The target is a DUF1652 domain-containing protein from Pseudomonas.

Target sequence: MFLSALELRNIIESSFLPRRCQCTLSPDLSMTVKVYADGETDHLDLLKTGIDARRLNGCREINELIAGLRTDLQHHYIEPGHTQPMRKAL

Starting nanobody, numbered sequentially along the chain: QVQLVESGGGLVQAGGSLRLSCAASGRTFSILFTGWFRQAPGKEREFVAAIHAYVGDTYYADSVKGRFTISRDNAKNTVYLQMNSLKPEDTAVYYCAALTRVSPAIRRPEAYDYWGQGTQVTVSS

Computed backbone of the complex, before any changes:
Amino acid sequence: MFLSALELRNIIESSFLPRRCQCTLSPDLSMTVKVYADGETDHLDLLKTGIDARRLNGCREINELIAGLRTDLQHHYIEPGHTQPMRKAL
Amino acid sequence: QVQLVESGGGLVQAGGSLRLSCAASGRTFSILFTGWFRQAPGKEREFVAAIHAYVGDTYYADSVKGRFTISRDNAKNTVYLQMNSLKPEDTAVYYCAALTRVSPAIRRPEAYDYWGQGTQVTVSS
């Protein structure tokens, strides 16, 4: 079964609701997942890069990825070298 | 592109139980959430429960917490609503709905793109 890039992004982004999540897929099928802090801010609580989307070919693989991302979110994992956006005042 | 068919409604005495089923067909992998809503005569459609199709997180209206359980069987493309300790105020037409686009408003009927025709649940006193 083939998932489109949009379908894969929808599954991942919806699994972090109500948190805002942005999932992007590069042409080489490398995926980046951003989960933002609660509220109105652009501050990230999770930034994971280099995810190989070619391996996400079924429900089990996608669920395993999401479980790992949820763990990374609890630890506020930020990919090394990223500069955080300034938190919005108030 | 998604069709939903509810079943399992009927007449039951207060304190009894029913299990509703929602069978999905078509592009079922596009479903992000399956939700149950209900509508009593003269009232607006209200949220009952929802389940994420992939990670399985569940959400309930306060009025049904502890009495209703939503679950899924992915092999059958079917979502269930187990309704226990039924009360006369649970009497309504119950609708299954599918949310196929990311929305923060999963408790609102407007977020859901596809709907079944509904199944009547009647709880007698």

All structures and binding outcomes here are computed predictions, with no experiments behind them.

## Arg27Pro and Tyr54Arg

The binder's Arg27 forms a salt bridge with target Glu7. Its Tyr54 packs against target Ile11 and Cys59, with a backbone hydrogen bond to Asn63. On a budget that covers only improvements, does Arg27Pro with Tyr54Arg qualify?

It doesn't: predicted binding falls sharply, and no reliable pose emerges. Proline cannot keep the salt bridge, and arginine brings charge to a largely nonpolar patch, so either could be responsible.

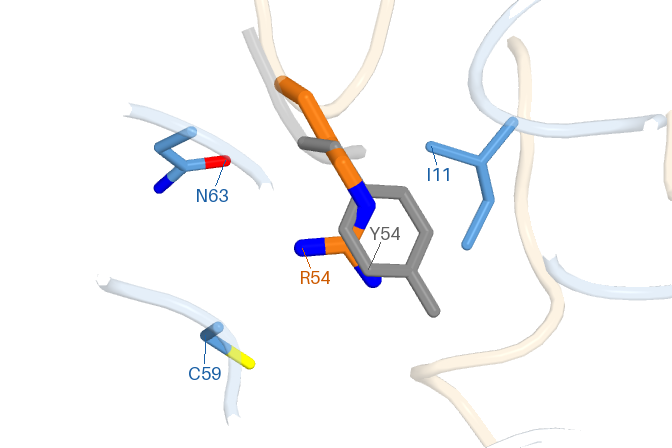
Tyr54Arg beside target Ile11, Cys59 and Asn63, with the old side chain gray, the new one orange and target residues blue. Throughout, dashed lines are the polar contacts of just the one model drawn; the text goes by what most predictions agree on, which may be fewer bonds.

## His52Ser and Thr100Tyr

The binder's His52 rests on target Ser14 and Ser15, hydrogen bonding to Ser14, while its Thr100 grazes target Asn10. After His52Ser and Thr100Tyr, how well does it bind?

Probably far less well than the baseline, and the model cannot place it with confidence. Serine may leave a gap, or tyrosine may crowd its neighbours.

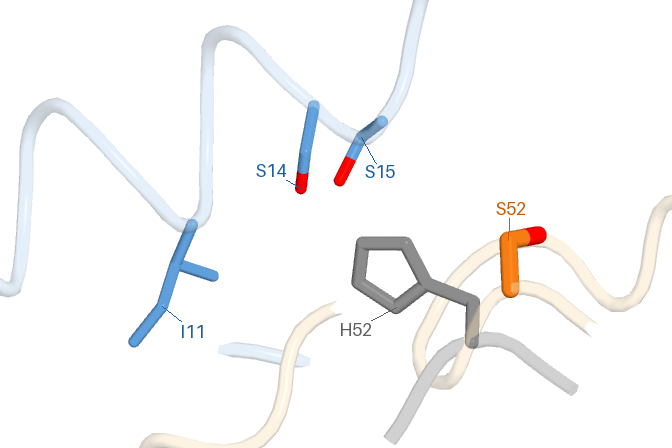
His52Ser near target Ile11, Ser14 and Ser15.

## Tyr54Leu and Val55Ser

Next to Tyr54, the binder's Val55 touches target Ser15, Ile66 and Arg70. What do Tyr54Leu and Val55Ser do to binding?

They impair it severely in the prediction, leaving the pose uncertain. Both remove nonpolar surface from the CDR2 loop, which plausibly loosens its packing.

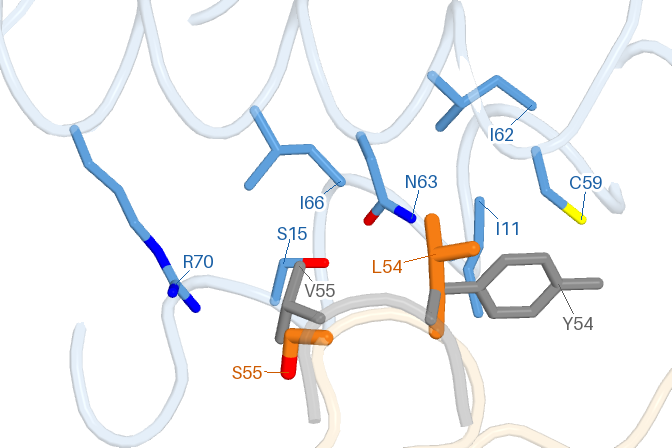
Tyr54Leu and Val55Ser among target Ile11, Ser15, Cys59, Ile66 and Arg70.

## His52Phe and Tyr54Phe

The binder's His52 lies over the target's two serines, and its Tyr54 over target Ile11 and Cys59. True or false: with His52Phe and Tyr54Phe, it no longer binds as well as the baseline.

False. Predicted binding is much better, and this design becomes the baseline. Phe52 keeps the serine packing without the hydrogen bond, and Phe54 meets target Ile11 and Ile62. The binder's Val55 trades target Ser15 and Arg70 for packing and a backbone hydrogen bond with Asn63, and its Phe29 reaches target Cys59. Less polar rings may seat the loop better, though the two substitutions cannot be separated.

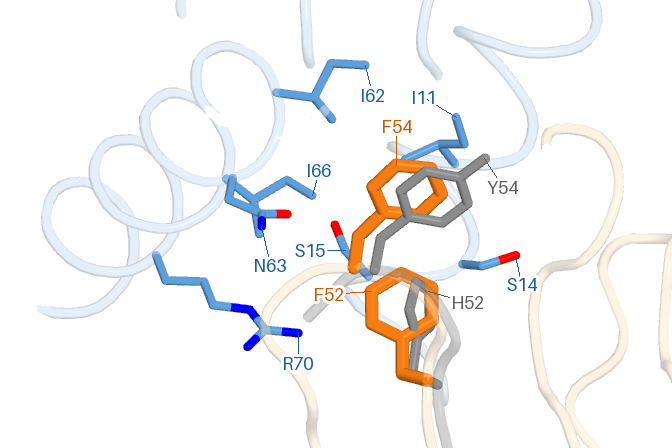
His52Phe and Tyr54Phe with target Ile11, Ser14, Ser15 and Ile62.

## Ser30Arg and Phe52Leu

The binder's Ser30 brushes target Glu7, and its Phe52 covers target Ser14 and Ser15. Is Ser30Arg with Phe52Leu favourable or unfavourable?

Strongly unfavourable, the model says, with no dependable pose. Leucine may be a poor stand-in for a flat ring, or arginine may not fit despite the nearby negative charge.

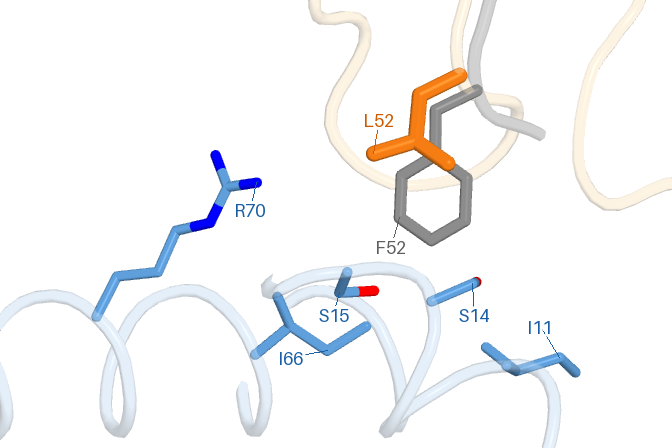
Phe52Leu near target Ile11, Ser14 and Ser15.

## Leu32Phe and Thr100Pro

The binder's Leu32 nestles against target Asn10, Ile11 and Ser14, and its Thr100 just reaches Asn10. Are Leu32Phe and Thr100Pro worth making?

Probably not: a steep fall in binding is predicted, and the pose is unresolved. Phenylalanine could be too bulky against the target helix, and proline could distort CDR3.

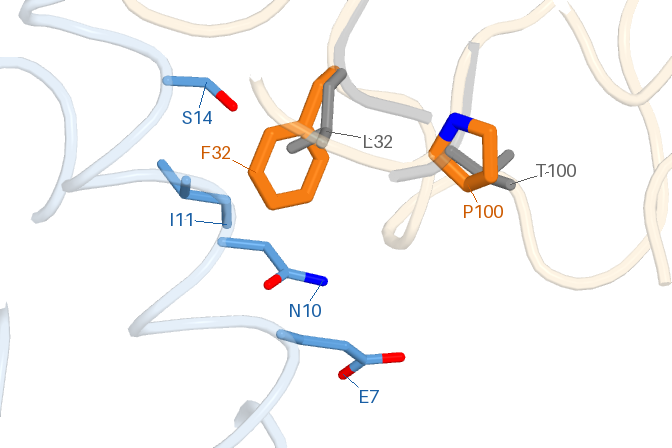
Leu32Phe and Thr100Pro, overlaid on the earlier design's pose, near target Asn10, Ile11 and Ser14.

## Phe54Tyr and Thr100Val

The binder's Phe54 contacts target Ile11 and Ile62, while its Thr100 remains at the fringe by target Asn10. If only gains are worth paying for, does Phe54Tyr with Thr100Val make the cut?

It does. Predicted binding rises, and both substitutions carry forward. Tyr54 keeps both isoleucines and regains target Cys59, which the binder's Phe29 lets go. Val100 still only skims Asn10. Broader packing at 54 could explain the gain, as could valine steadying its own loop.

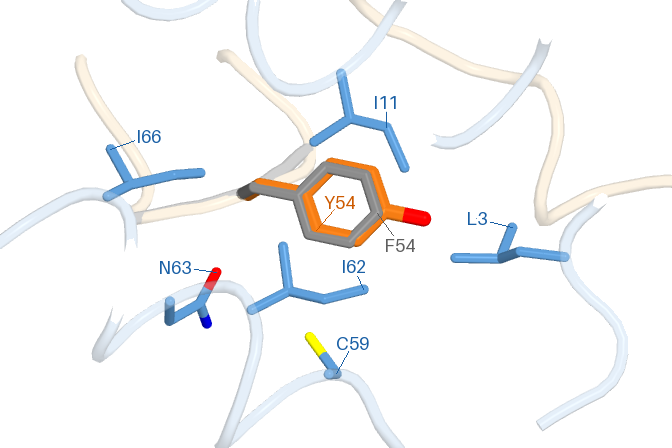
Phe54Tyr among target Ile11, Cys59 and Ile62.

## Tyr54Glu and Val102Tyr

The binder's Tyr54 now spans target Ile11, Cys59 and Ile62, and its Val102 sits on target Asn10, Glu13 and Leu17. How well does it bind after Tyr54Glu and Val102Tyr?

Probably much less well, and no convincing complex forms in the model. Burying glutamate among isoleucines should be costly, and tyrosine may overfill valine's space.

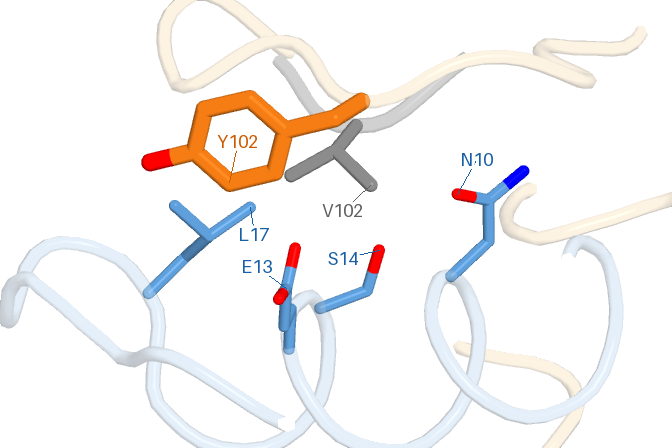
Val102Tyr, overlaid on the earlier design's pose, beside target Asn10, Glu13 and Leu17.

## Tyr54Ile and Val100Gly

The binder's Tyr54 covers that same nonpolar patch, while its Val100 hardly meets target Asn10. In brief, how do Tyr54Ile and Val100Gly affect binding?

They are predicted to impair it greatly, with no trustworthy pose. Isoleucine may lack the ring's reach, and glycine may make CDR3 too flexible.

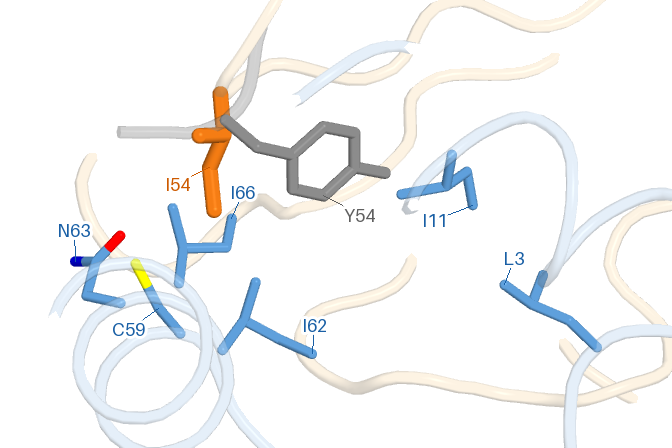
Tyr54Ile near target Ile11, Cys59 and Ile62.

## Ser30Lys and Ser103Met

The binder's Ser30 and Ser103 make only glancing contact with target Glu7 and Leu17, respectively. True or false: Ser30Lys with Ser103Met binds less well than the baseline.

True, and by a wide predicted margin. Neither longer side chain gains a real contact. The binder's Arg27 loses its salt bridge to target Glu7, and its Phe29 shifts from target Phe2 to Glu7. That lost bridge may account for the drop.

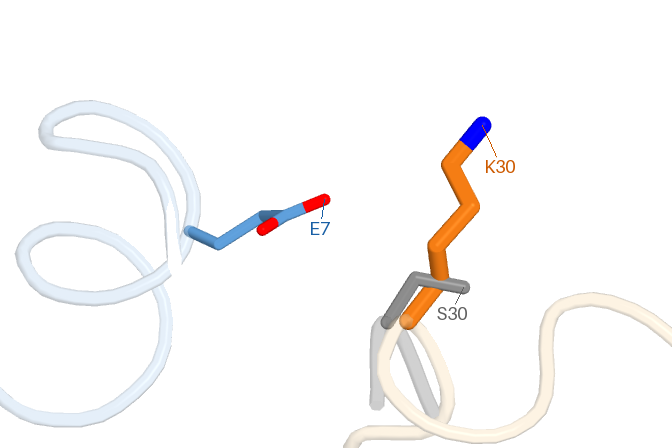
Ser30Lys beside target Glu7.

## Phe29Ser

The binder's Phe29 leans on Phe2 and Leu3, near the target's N-terminus. Does Phe29Ser help or hurt?

It helps predicted binding, and this becomes the baseline. Ser29 hydrogen bonds to target Glu7, and the binder's Tyr54 adds contact with target Ile66. A polar bond to the helix seems to be worth more here than packing against the target's tail.

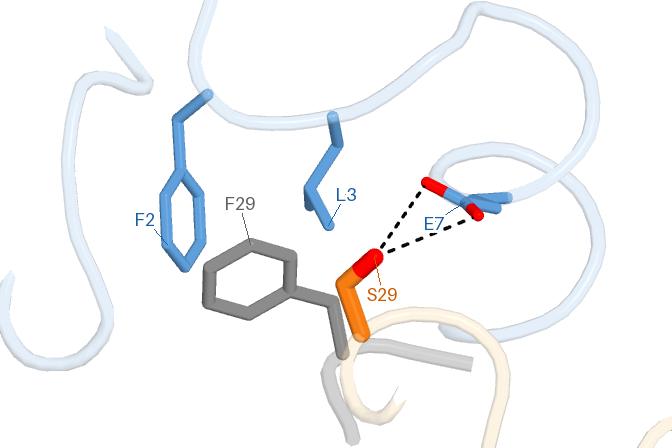
Phe29Ser with target Phe2, Leu3 and Glu7.

## Phe52Tyr

The binder's Phe52 lies against target Ser14 and Ser15. Is Phe52Tyr worth a try?

Probably not, as binding is predicted to fall. Tyr52 keeps the packing and adds hydrogen bonds to target Ser14 and the backbone of Ile11 and Ser15. The contacts alone don't explain the loss, though burying a hydroxyl may cost more than those bonds repay.

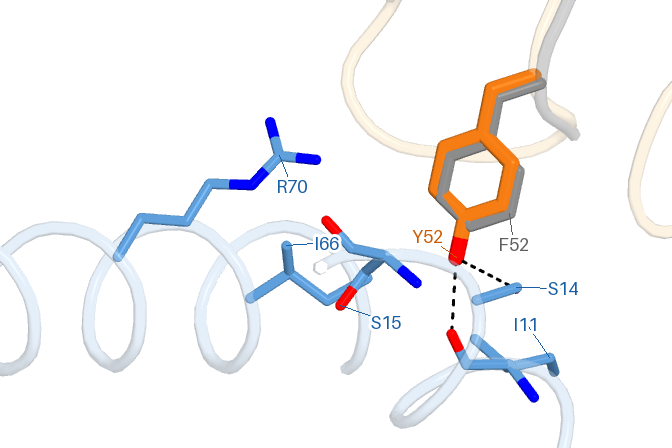
Phe52Tyr beside target Ile11, Ser14 and Ser15.

## Phe52Trp and Val55His

Alongside Phe52 on the serines, the binder's Val55 packs against target Asn63 and Ile66 and makes a backbone hydrogen bond to Asn63. Does Phe52Trp with Val55His earn a place in an improvements-only budget?

It doesn't. Predicted binding drops steeply and the model settles on no clear pose. Both side chains grow, perhaps beyond the room available.

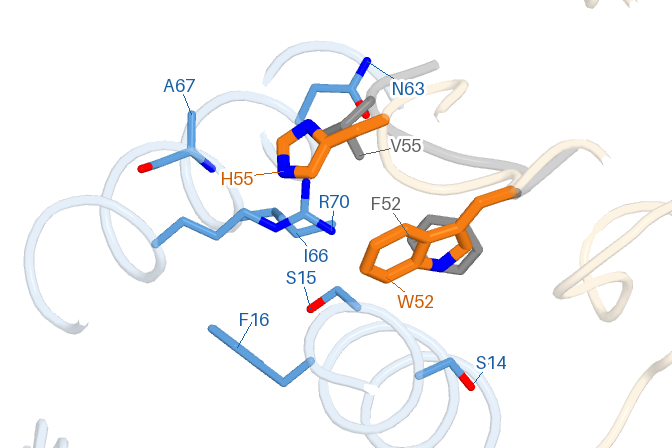
Phe52Trp and Val55His, overlaid on the earlier design's pose, near target Ser14, Ser15, Asn63 and Ile66.

## Ser29Asp

The binder's Ser29 hydrogen bonds to target Glu7. After Ser29Asp, how well does it bind?

Probably less well than before. Asp29 touches target Leu3 but loses the hydrogen bond and puts a negative charge close to Glu7, so repulsion is a likely cause.

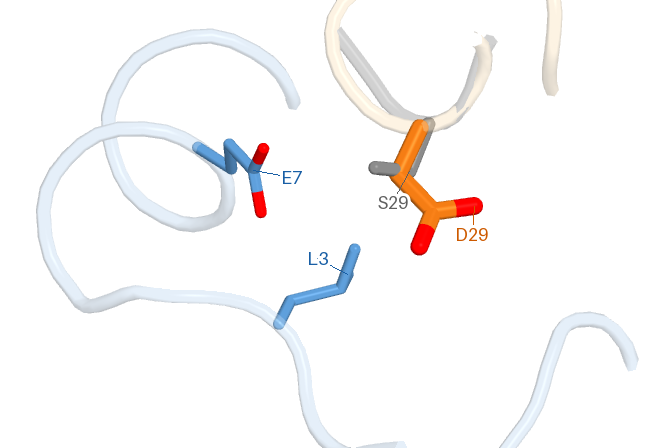
Ser29Asp near target Leu3 and Glu7.

## Phe33Val and Asp57Glu

The binder's Phe33 only brushes target Ser14, while its Asp57 forms a salt bridge with target Arg70. What is the effect of Phe33Val with Asp57Glu?

A large predicted loss, with the pose in doubt. Glutamate keeps the charge but may reach too far, or Phe33 may be needed to support the binder's loops.

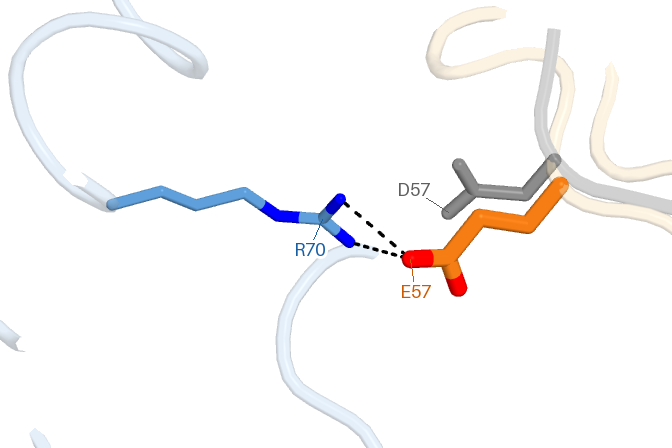
Asp57Glu beside target Arg70.

## Ser29His and Val102Asn

The binder's Ser29 bonds to target Glu7, and its Val102 packs against target Asn10, Glu13 and Leu17. True or false: Ser29His with Val102Asn falls short of the baseline.

True; predicted binding is far weaker. His29 gives up the Glu7 bond for target Phe2 and Leu3, much like the original phenylalanine. Asn102 hydrogen bonds to target Glu13 but loses valine's packing. Both look like poor trades.

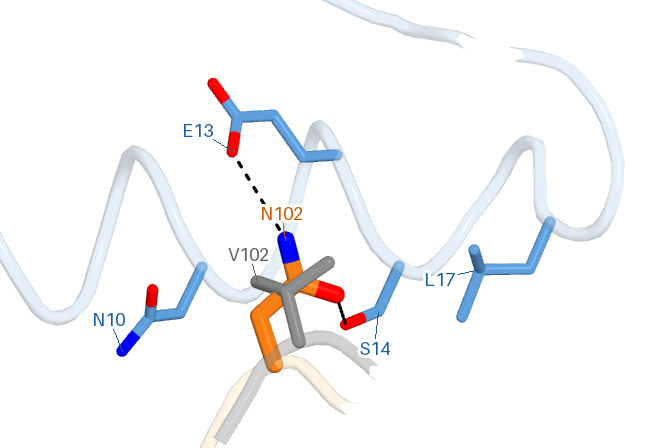
Val102Asn among target Asn10, Glu13 and Leu17.

## Phe33Met and Asp57Gln

The binder's Phe33 sits at the edge of target Ser14, and its Asp57 pairs with target Arg70. Are Phe33Met and Asp57Gln, taken together, favourable or unfavourable?

Very unfavourable in the prediction, with no credible pose. Neutral glutamine cannot form the salt bridge, but losing the ring at 33 may matter too.

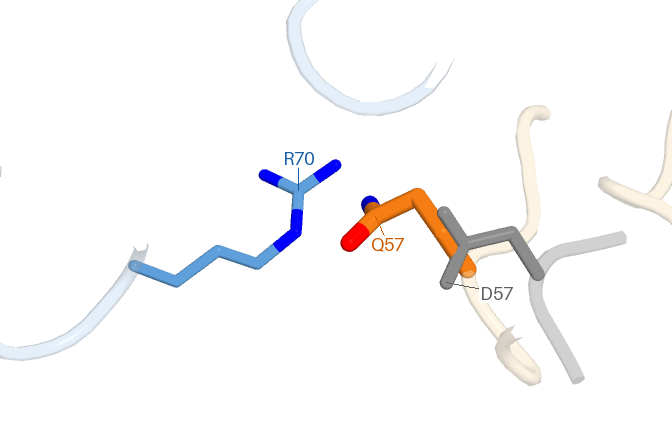
Asp57Gln beside target Arg70.

## What this target wants

The best design carries Phe29Ser, His52Phe and Thr100Val, with tyrosine back at 54. It has a confidently modelled interface and far better predicted binding than the start.

Final sequence: QVQLVESGGGLVQAGGSLRLSCAASGRTSSILFTGWFRQAPGKEREFVAAIFAYVGDTYYADSVKGRFTISRDNAKNTVYLQMNSLKPEDTAVYYCAALVRVSPAIRRPEAYDYWGQGTQVTVSS

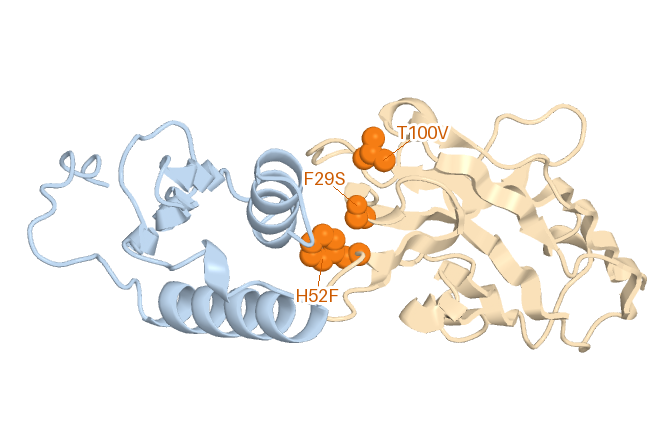
The final complex, with the target pale blue, the binder pale orange and side chains that differ from the start as orange spheres.

The predictions favour a nonpolar centre on the target's helices. The binder's Phe52 covers target Ser14 and Ser15, and an aromatic ring at 54, here tyrosine, spans target Ile11, Cys59, Ile62 and Ile66. Modest aliphatic side chains complete the packing: Leu32 on target Asn10 and Ile11, Val55 on target Asn63 and Ile66, and Val102 on target Asn10, Glu13 and Leu17, with the binder's Pro104 also on Leu17.

Polar contacts flank that centre. The binder's Arg27 and a small, neutral hydrogen bond donor at 29 engage target Glu7, while its Asp57 pairs with target Arg70.

Single substitutions argue against a negative charge at binder position 29 and an added hydroxyl on Phe52. More tentatively, because the evidence comes from pairs, the predictions disfavour losing the rings at 33, 52 or 54, enlarging 32, 55 or 102, placing long positive side chains at 30, and disturbing either salt bridge.